# Recognition of a DUF4145 domain by a minibinder

The target is a DUF4145 domain-containing protein from Actinomycetes: MSDFWITQKPDVWAPQYVEGQAPADVPQAIAKAAGEAHRGHSIGNYMSAILMARTVIEATAKDKGIGVRGLQPKIEELRAREFIREHVKEEAHEIRHFGNDMAHGDLDIPVVEEDSAEVLTLMDEILNEVYQSPARLAAARERRLARRDIGSHA

The starting binder has 90 residues: SSEAERLIEEMKKALEEIFKDDPESEIEIKPAYDPKTNTLTLIVEIELSQLPTMRQLDNVLKVLKKYQPKIKKALKKEYGIENLKIKIAV

In silico complex, binder last:
Amino acid sequence: MSDFWITQKPDVWAPQYVEGQAPADVPQAIAKAAGEAHRGHSIGNYMSAILMARTVIEATAKDKGIGVRGLQPKIEELRAREFIREHVKEEAHEIRHFGNDMAHGDLDIPVVEEDSAEVLTLMDEILNEVYQSPARLAAARERRLARRDIGSHA
Amino acid sequence: SSEAERLIEEMKKALEEIFKDDPESEIEIKPAYDPKTNTLTLIVEIELSQLPTMRQLDNVLKVLKKYQPKIKKALKKEYGIENLKIKIAV
């Protein structure tokens, strides 16, 4: 049908993560991985979607030049370099803990839809904080400065 | 030499095969034993240079689920270790 298909799952298919289209200001590979996590969730592949959300956070840290090994110190460094606010750091750690908890002990512990949906919501908030919100601010500033420059050259 | 060690090495090889197209990928399995709980934890560290696909992540989970009960049984028989945990670190 359409290359840009839209399933009407309101909270899962935010415009920036719609299949086949990379969200603005999110690096293409990261946006694709986030979209794949949402698609996996939509077909019931909950644990893999959670693991993909963790890899999205890893890739986000690497994209921002953070080279420490391990997801926990990467999240701490994202906070220390002020790419994310404190509550967003706590959300990223919840994603990290969720994946660890699912792997602890018996891998047969079932992951339910609500678990995966919560993790993907947190992932989307992290991407908004790191990429989309700063991009919106930068665009607003650029428009303001452009109007100032036009007036100066008159 | 032990069956548990052989099974852990087989699991590592299976994980490496999943990511063979990423020549900079590294997979390490680090054991940690806690005598207070009689628990061995296998920390499966997966370092990738590329973002994985969902299929690759599915295959990681399938490999872990295939080997976990076999390794647990071997650890109990060979070392008297009652509990096995597997953690995934990406």

The site combines a largely nonpolar helical face (target A29, I30, A33, M47, L51, M52, T55 and A59) with a loop around target H104 and L107. The binder presents its second helix, neighbouring loops and strands. All structures and outcomes here are computed, and remain unverified by measurement.

Each mutant is made from, and compared with, the baseline, the best design so far. Target residues are marked as such; all others are the binder's.

## 1. S1→M + L51→R + P52→L

S1 has no lasting contact. Loop residue L51 rests against target A29, I30, A33, T55 and A59, and P52 against target T55. The mutant's complex is likely far looser than the baseline's. No reliable binding mode emerges, plausibly because arginine brings charge into a nonpolar pocket while the loop loses proline's rigidity.

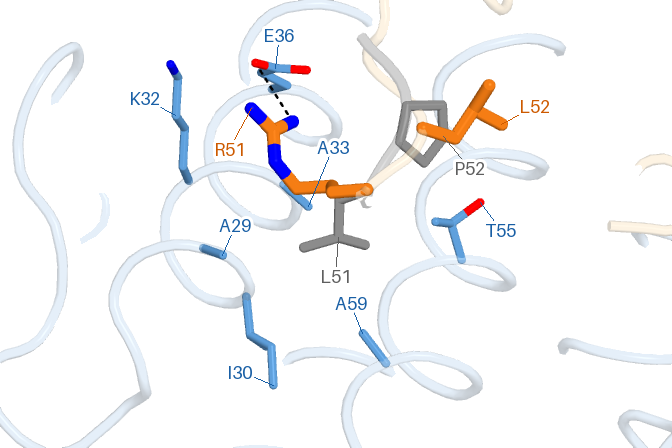
L51→R and P52→L near target A29, I30, A33 and T55, with old side chains gray, new ones orange and target residues blue. Each close-up shows one of several predicted models, with close polar atoms joined by dashes; only those that persist from model to model count as bonds in the text.

## 2. L61→F + K65→M + I88→V

Helical L61 touches target M47, S48 and L51, and K65 target L107. Strand residue I88 touches target L51 and forms a backbone hydrogen bond to target R54. The computed outcome is negative for binding. Nonpolar contacts persist, but those with target S48 and R54 disappear, suggesting a poorer fit.

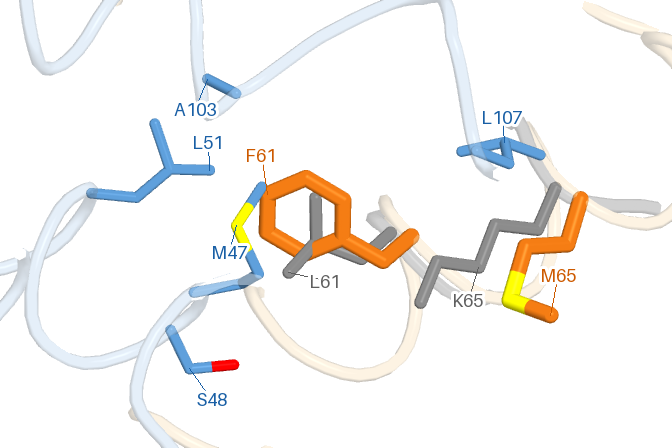
L61→F and K65→M beside target M47, S48, L51 and L107.

## 3. E47→I + V90→I

Strand residue E47 grazes target K62 and R69; terminal V90 rests on target T55. Predicted binding improves, and this mutant becomes the baseline. I47 lies against target R69, and I90 keeps target T55. Added nonpolar surface may outweigh lost contacts from L48 to target K62 and K87 to target H104, and K30's approach to the like-charged target R69.

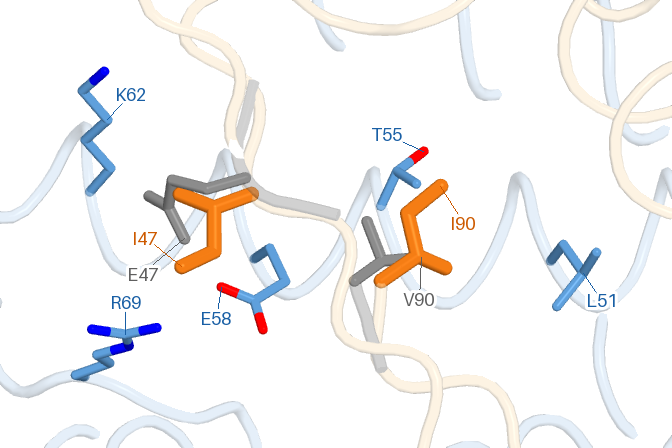
E47→I and V90→I with target L51, T55, K62 and R69.

## 4. L57→E + D58→P

In the helix, L57 covers target L51 and M52, while D58 hydrogen-bonds to target N45 and S48. With these substitutions, binding is predicted to weaken sharply. The model finds no convincing complex. Burying glutamate is probably costly, and proline both removes the hydrogen-bonding side chain and tends to break helices.

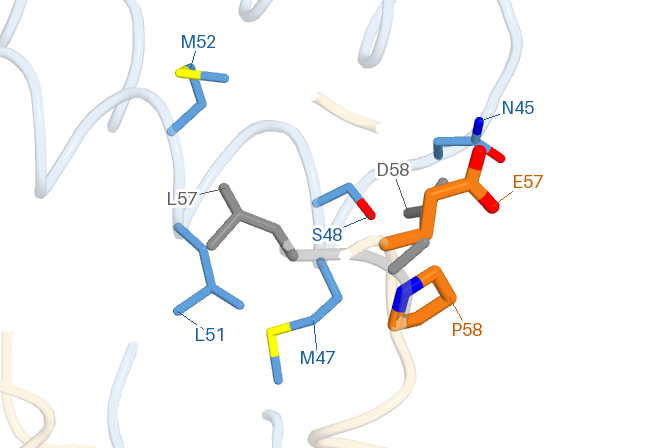
L57→E and D58→P facing target N45, S48, L51 and M52.

## 5. K65→R + K87→I

K65 leans on target L107, and strand residue K87 skims target N100. In the model, this binder appears to bind more tightly, and it becomes the baseline. R65 only brushes target L107, but I87 meets target H104 and I90 reaches target L51. Isoleucine suits strands and can cover a histidine ring, a possible but unisolated explanation.

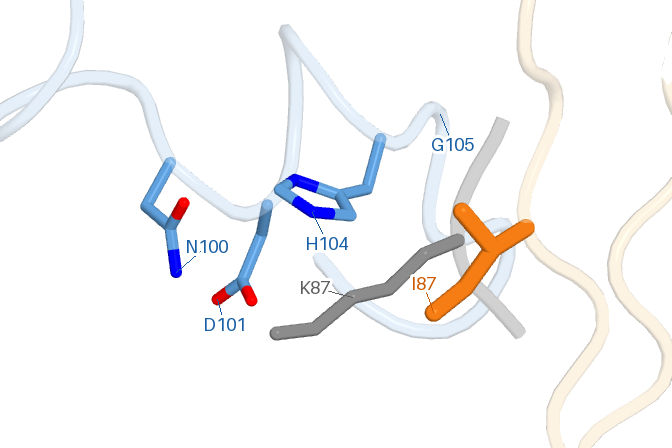
K87→I beside target N100 and H104.

## 6. L48→Q + Q68→F

L48 makes a backbone hydrogen bond to target K62, and helical Q68 hydrogen-bonds to target D108. The resulting complex is likely much looser. Q48 disengages and F68 lies on target G105 and D106, while L51 loses target A33 and I90 loses target L51. The new ring apparently cannot compensate for the missing hydrogen bonds.

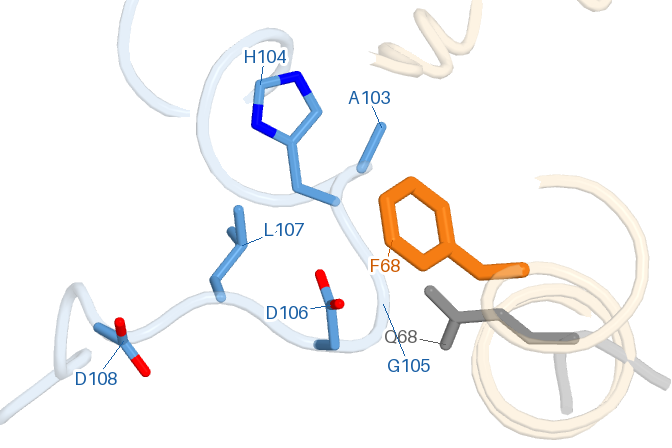
Q68→F near target G105, D106 and D108.

## 7. K30→R + L61→A + I86→V

K30 has no persistent partner, L61 covers target M47, S48 and L51, and strand residue I86 touches target L107. The computed outcome is strongly negative. A61 scarcely reaches target M47, V86 loses contact, and R30 approaches the like-charged target R69. L51 and I90 also lose packing. The shortened side chains probably leave gaps.

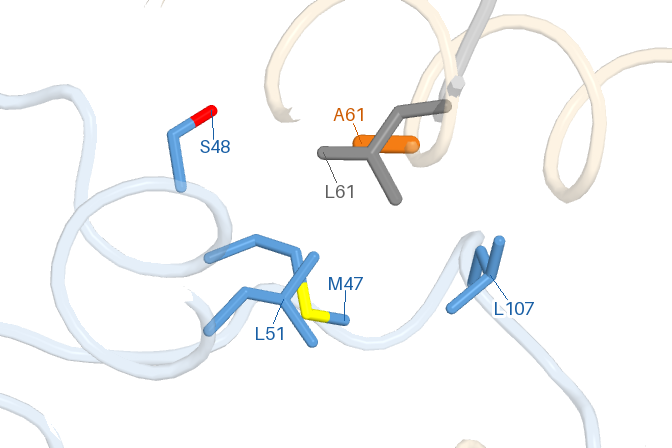
L61→A opposite target M47, S48 and L51.

## 8. D58→R + R65→Q + I88→F

D58 hydrogen-bonds to target N45 and S48, R65 brushes target L107, and I88 touches target L51. Binding after these substitutions is much reduced, tentatively. F88 retains target L51 and Q65 grazes target M47, but R58 only skims aspartate's former partners. Arginine is probably too long here, and cannot accept hydrogen bonds as a carboxylate does.

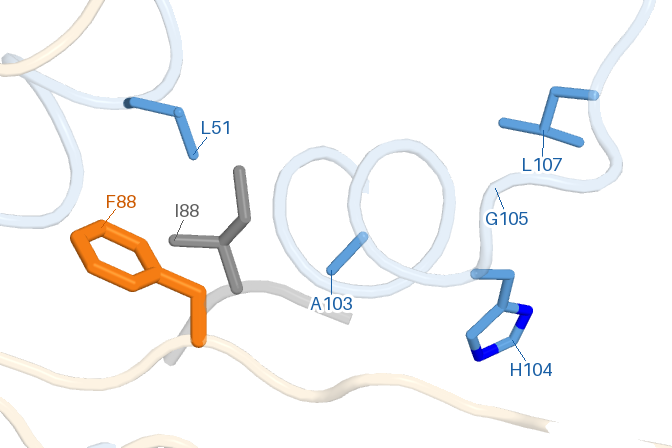
I88→F near target L51, H104 and L107.

## 9. Q56→N + K70→E + K85→R

Helical Q56 and K70 make no sustained contact; strand residue K85 forms a salt bridge with target D106. Binding is predicted to improve, making this mutant the baseline. N56 and E70 remain unengaged, and R85 keeps the bridge. P52 gains target M52 as L61 loses target S48. Arginine may pair better with the carboxylate, though the contacts do not settle the cause.

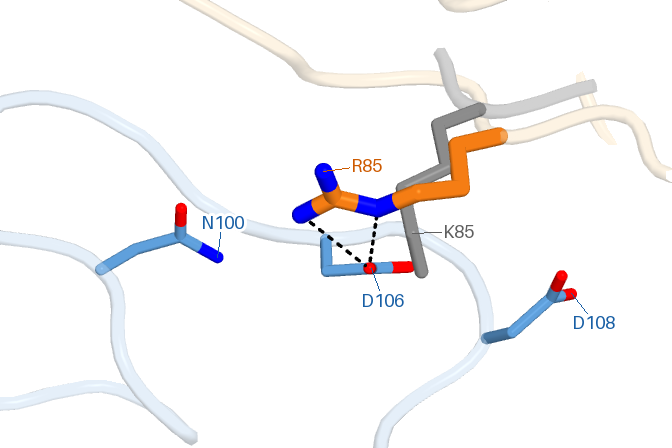
K85→R beside target D106.

## 10. E45→R + I90→M

Strand residue E45 forms a salt bridge with target R69, and I90 covers target L51 and T55. This binder is expected to bind far less tightly. No dependable arrangement is found. Charge reversal presumably turns attraction into repulsion, and flexible methionine may fit less snugly.

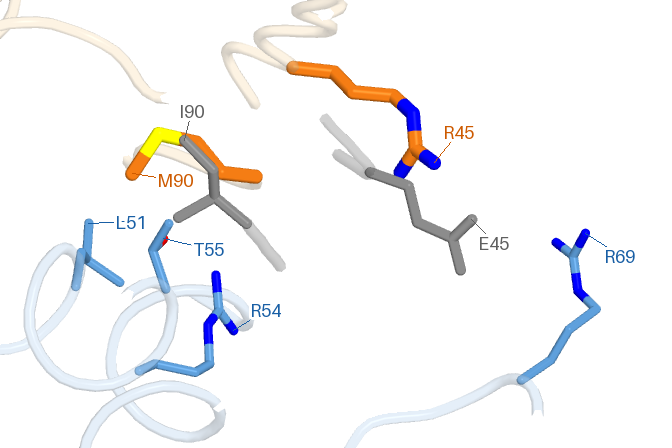
E45→R and I90→M with target L51, T55 and R69.

## 11. M54→L + D58→K + R65→E

Helical M54 spans target E36, S48 and M52; D58 bonds to target N45 and S48; R65 touches target L107. The complex is likely far looser. L54 keeps target S48, gains target G40 and a backbone hydrogen bond to target E36, but loses target M52. K58 merely rests on target N45, while E65 retains target L107. Aspartate's missing bonds, with reduced packing by L51, P52 and I90, may explain the loss.

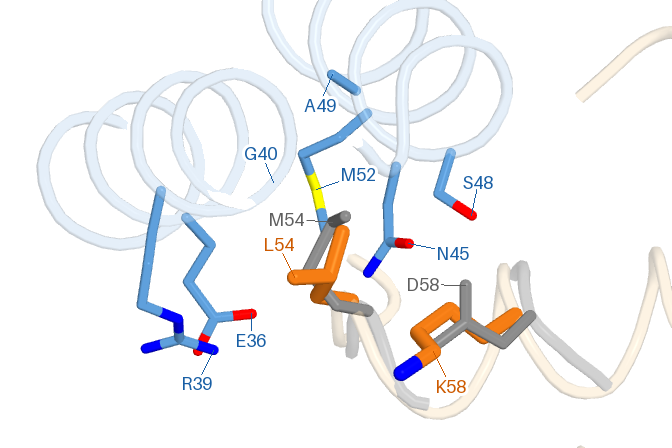
M54→L and D58→K among target E36, N45, S48 and M52.

## 12. L51→R + I86→A

L51 fills the pocket around target I30 and A33. I86 touches target L107 and pairs with its backbone. The computed outcome is heavily negative. No credible complex forms, perhaps because nonpolar packing suffers in separate parts of the site at once.

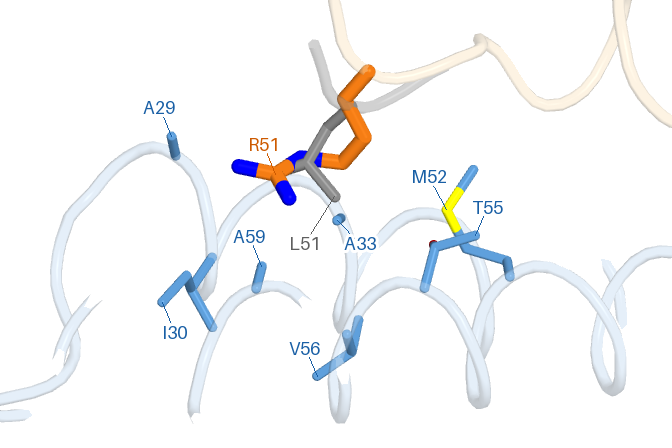
L51→R amid target A29, I30, A33, T55 and A59.

## 13. L51→R + I90→L

L51 occupies its pocket, and I90 lies on target L51 and T55. Predicted binding is greatly reduced. R51 retains only target A33, L90 only target L51, and I88 loses its backbone bond to target R54. Although never tested alone, arginine at 51 consistently seems ill suited to this nonpolar pocket.

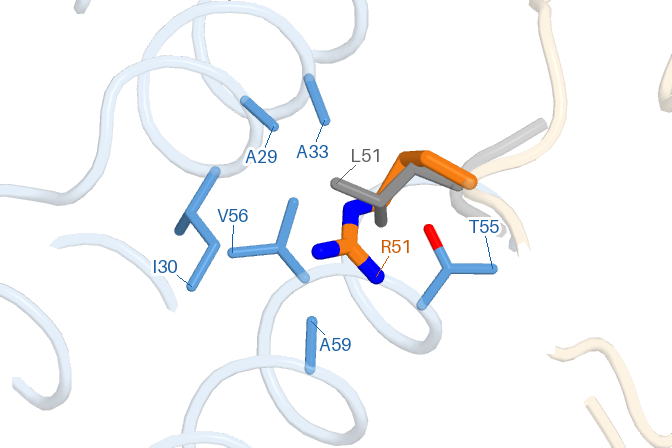
L51→R near target I30, A33 and T55.

## 14. M54→K + L57→I

Both M54 and L57 touch target M52; M54 also meets target E36 and S48, and L57 target L51. With this pair, modelled binding weakens. K54 engages only target E36, and I57 touches target S48 and L51. Neither they nor P52 now cover target M52, a plausible cost alongside lost hydrogen bonds to target N45 and R54.

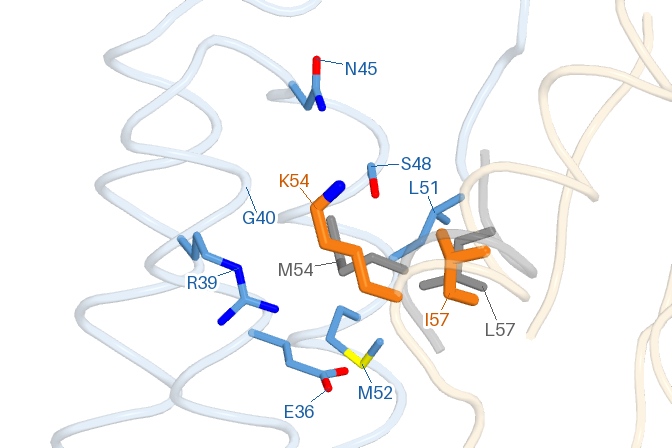
M54→K and L57→I around target E36, S48, L51 and M52.

## 15. I47→E + Q50→M

I47 now only grazes target R69, and loop residue Q50 has no regular partner. The binder is expected to bind about as tightly, and the baseline stands. E47 likewise grazes target R69 and M50 stays unengaged, so both positions seem peripheral.

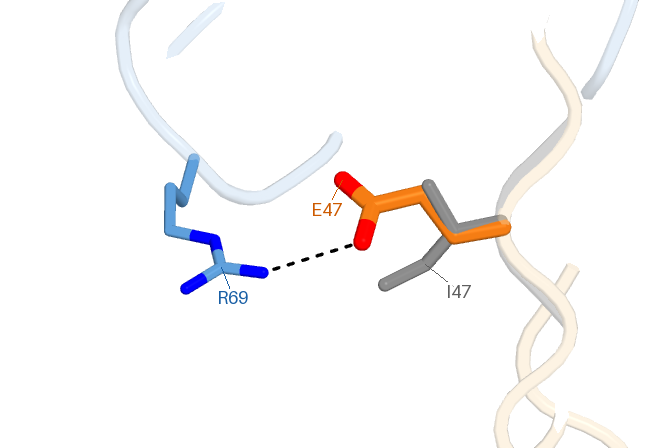
I47→E beside target R69.

## 16. P52→L + R85→F + I90→V

P52 touches target M52 and T55, R85 pairs with target D106, and I90 covers target L51 and T55. The complex is likely much looser. The model cannot place the binder reliably. Valine was tolerated in the starting design, so suspicion falls more on losing the proline and the salt bridge.

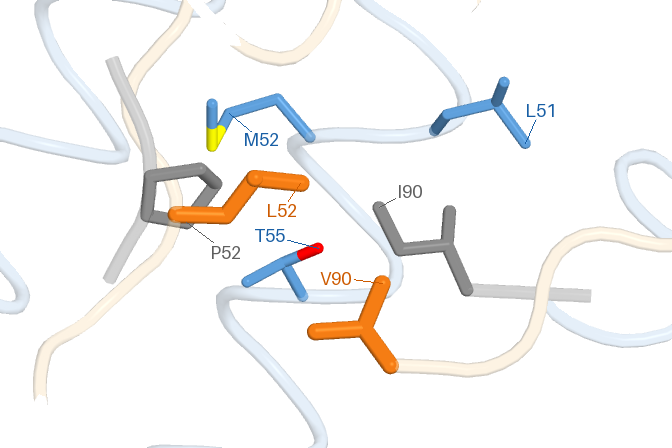
P52→L and I90→V against target L51, M52 and T55.

## 17. I47→E + R55→E

I47 skims target R69, and helical R55 has no lasting contact. The computed outcome is essentially flat, leaving the baseline in place. E47 still skims target R69, E55 finds no partner, and I90 gains a backbone hydrogen bond to target R54. This repeated tolerance at 47 hints that V90→I mattered more in mutant 3.

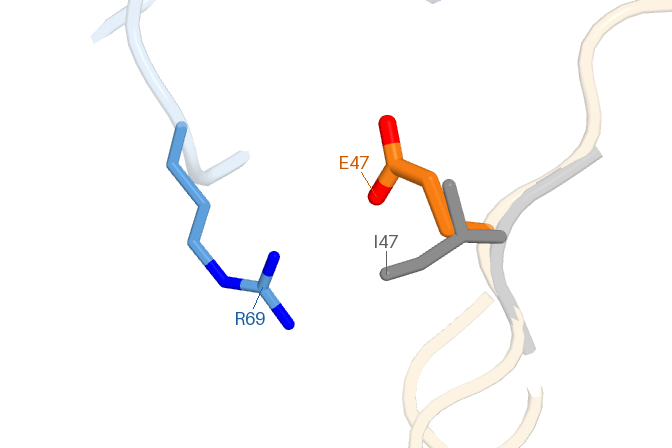
I47→E next to target R69.

## The resulting design

Mutant 9 is the overall best, with a confidently modelled interface and far better predicted binding than the start. It carries E47→I + Q56→N + K65→R + K70→E + K85→R + K87→I + V90→I.

Its sequence is: SSEAERLIEEMKKALEEIFKDDPESEIEIKPAYDPKTNTLTLIVEIILSQLPTMRNLDNVLKVLRKYQPEIKKALKKEYGIENLRIIIAI

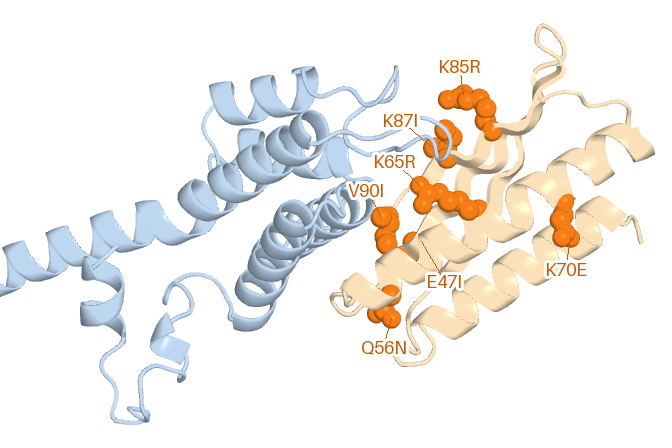
The final complex, with the target pale blue, the binder pale orange and side chains that differ from the start as orange spheres.

## What the target asks of a binder

The predictions favor a continuous nonpolar surface against the target's helices: leucine at 51 in the pocket around target I30 and A33, proline at 52, methionine at 54, leucines at 57 and 61, and isoleucine at 90 over target L51 and T55. Along the target's loop, they favor isoleucines at 86 and 87 against target L107 and H104, with I86 and I88 pairing with the target's backbone.

Favored polar partners surround this core: D58 for target N45 and S48, Q68 for target D108, E45 for target R69, and R85 for target D106. Positions 47, 50 and 55 appear tolerant.

Because substitutions came in groups, individual roles remain inferred. The predictions argue against charge at 51, 54 or 57, smaller side chains at 61 or 86, replacing P52 or D58, and breaking the salt bridges.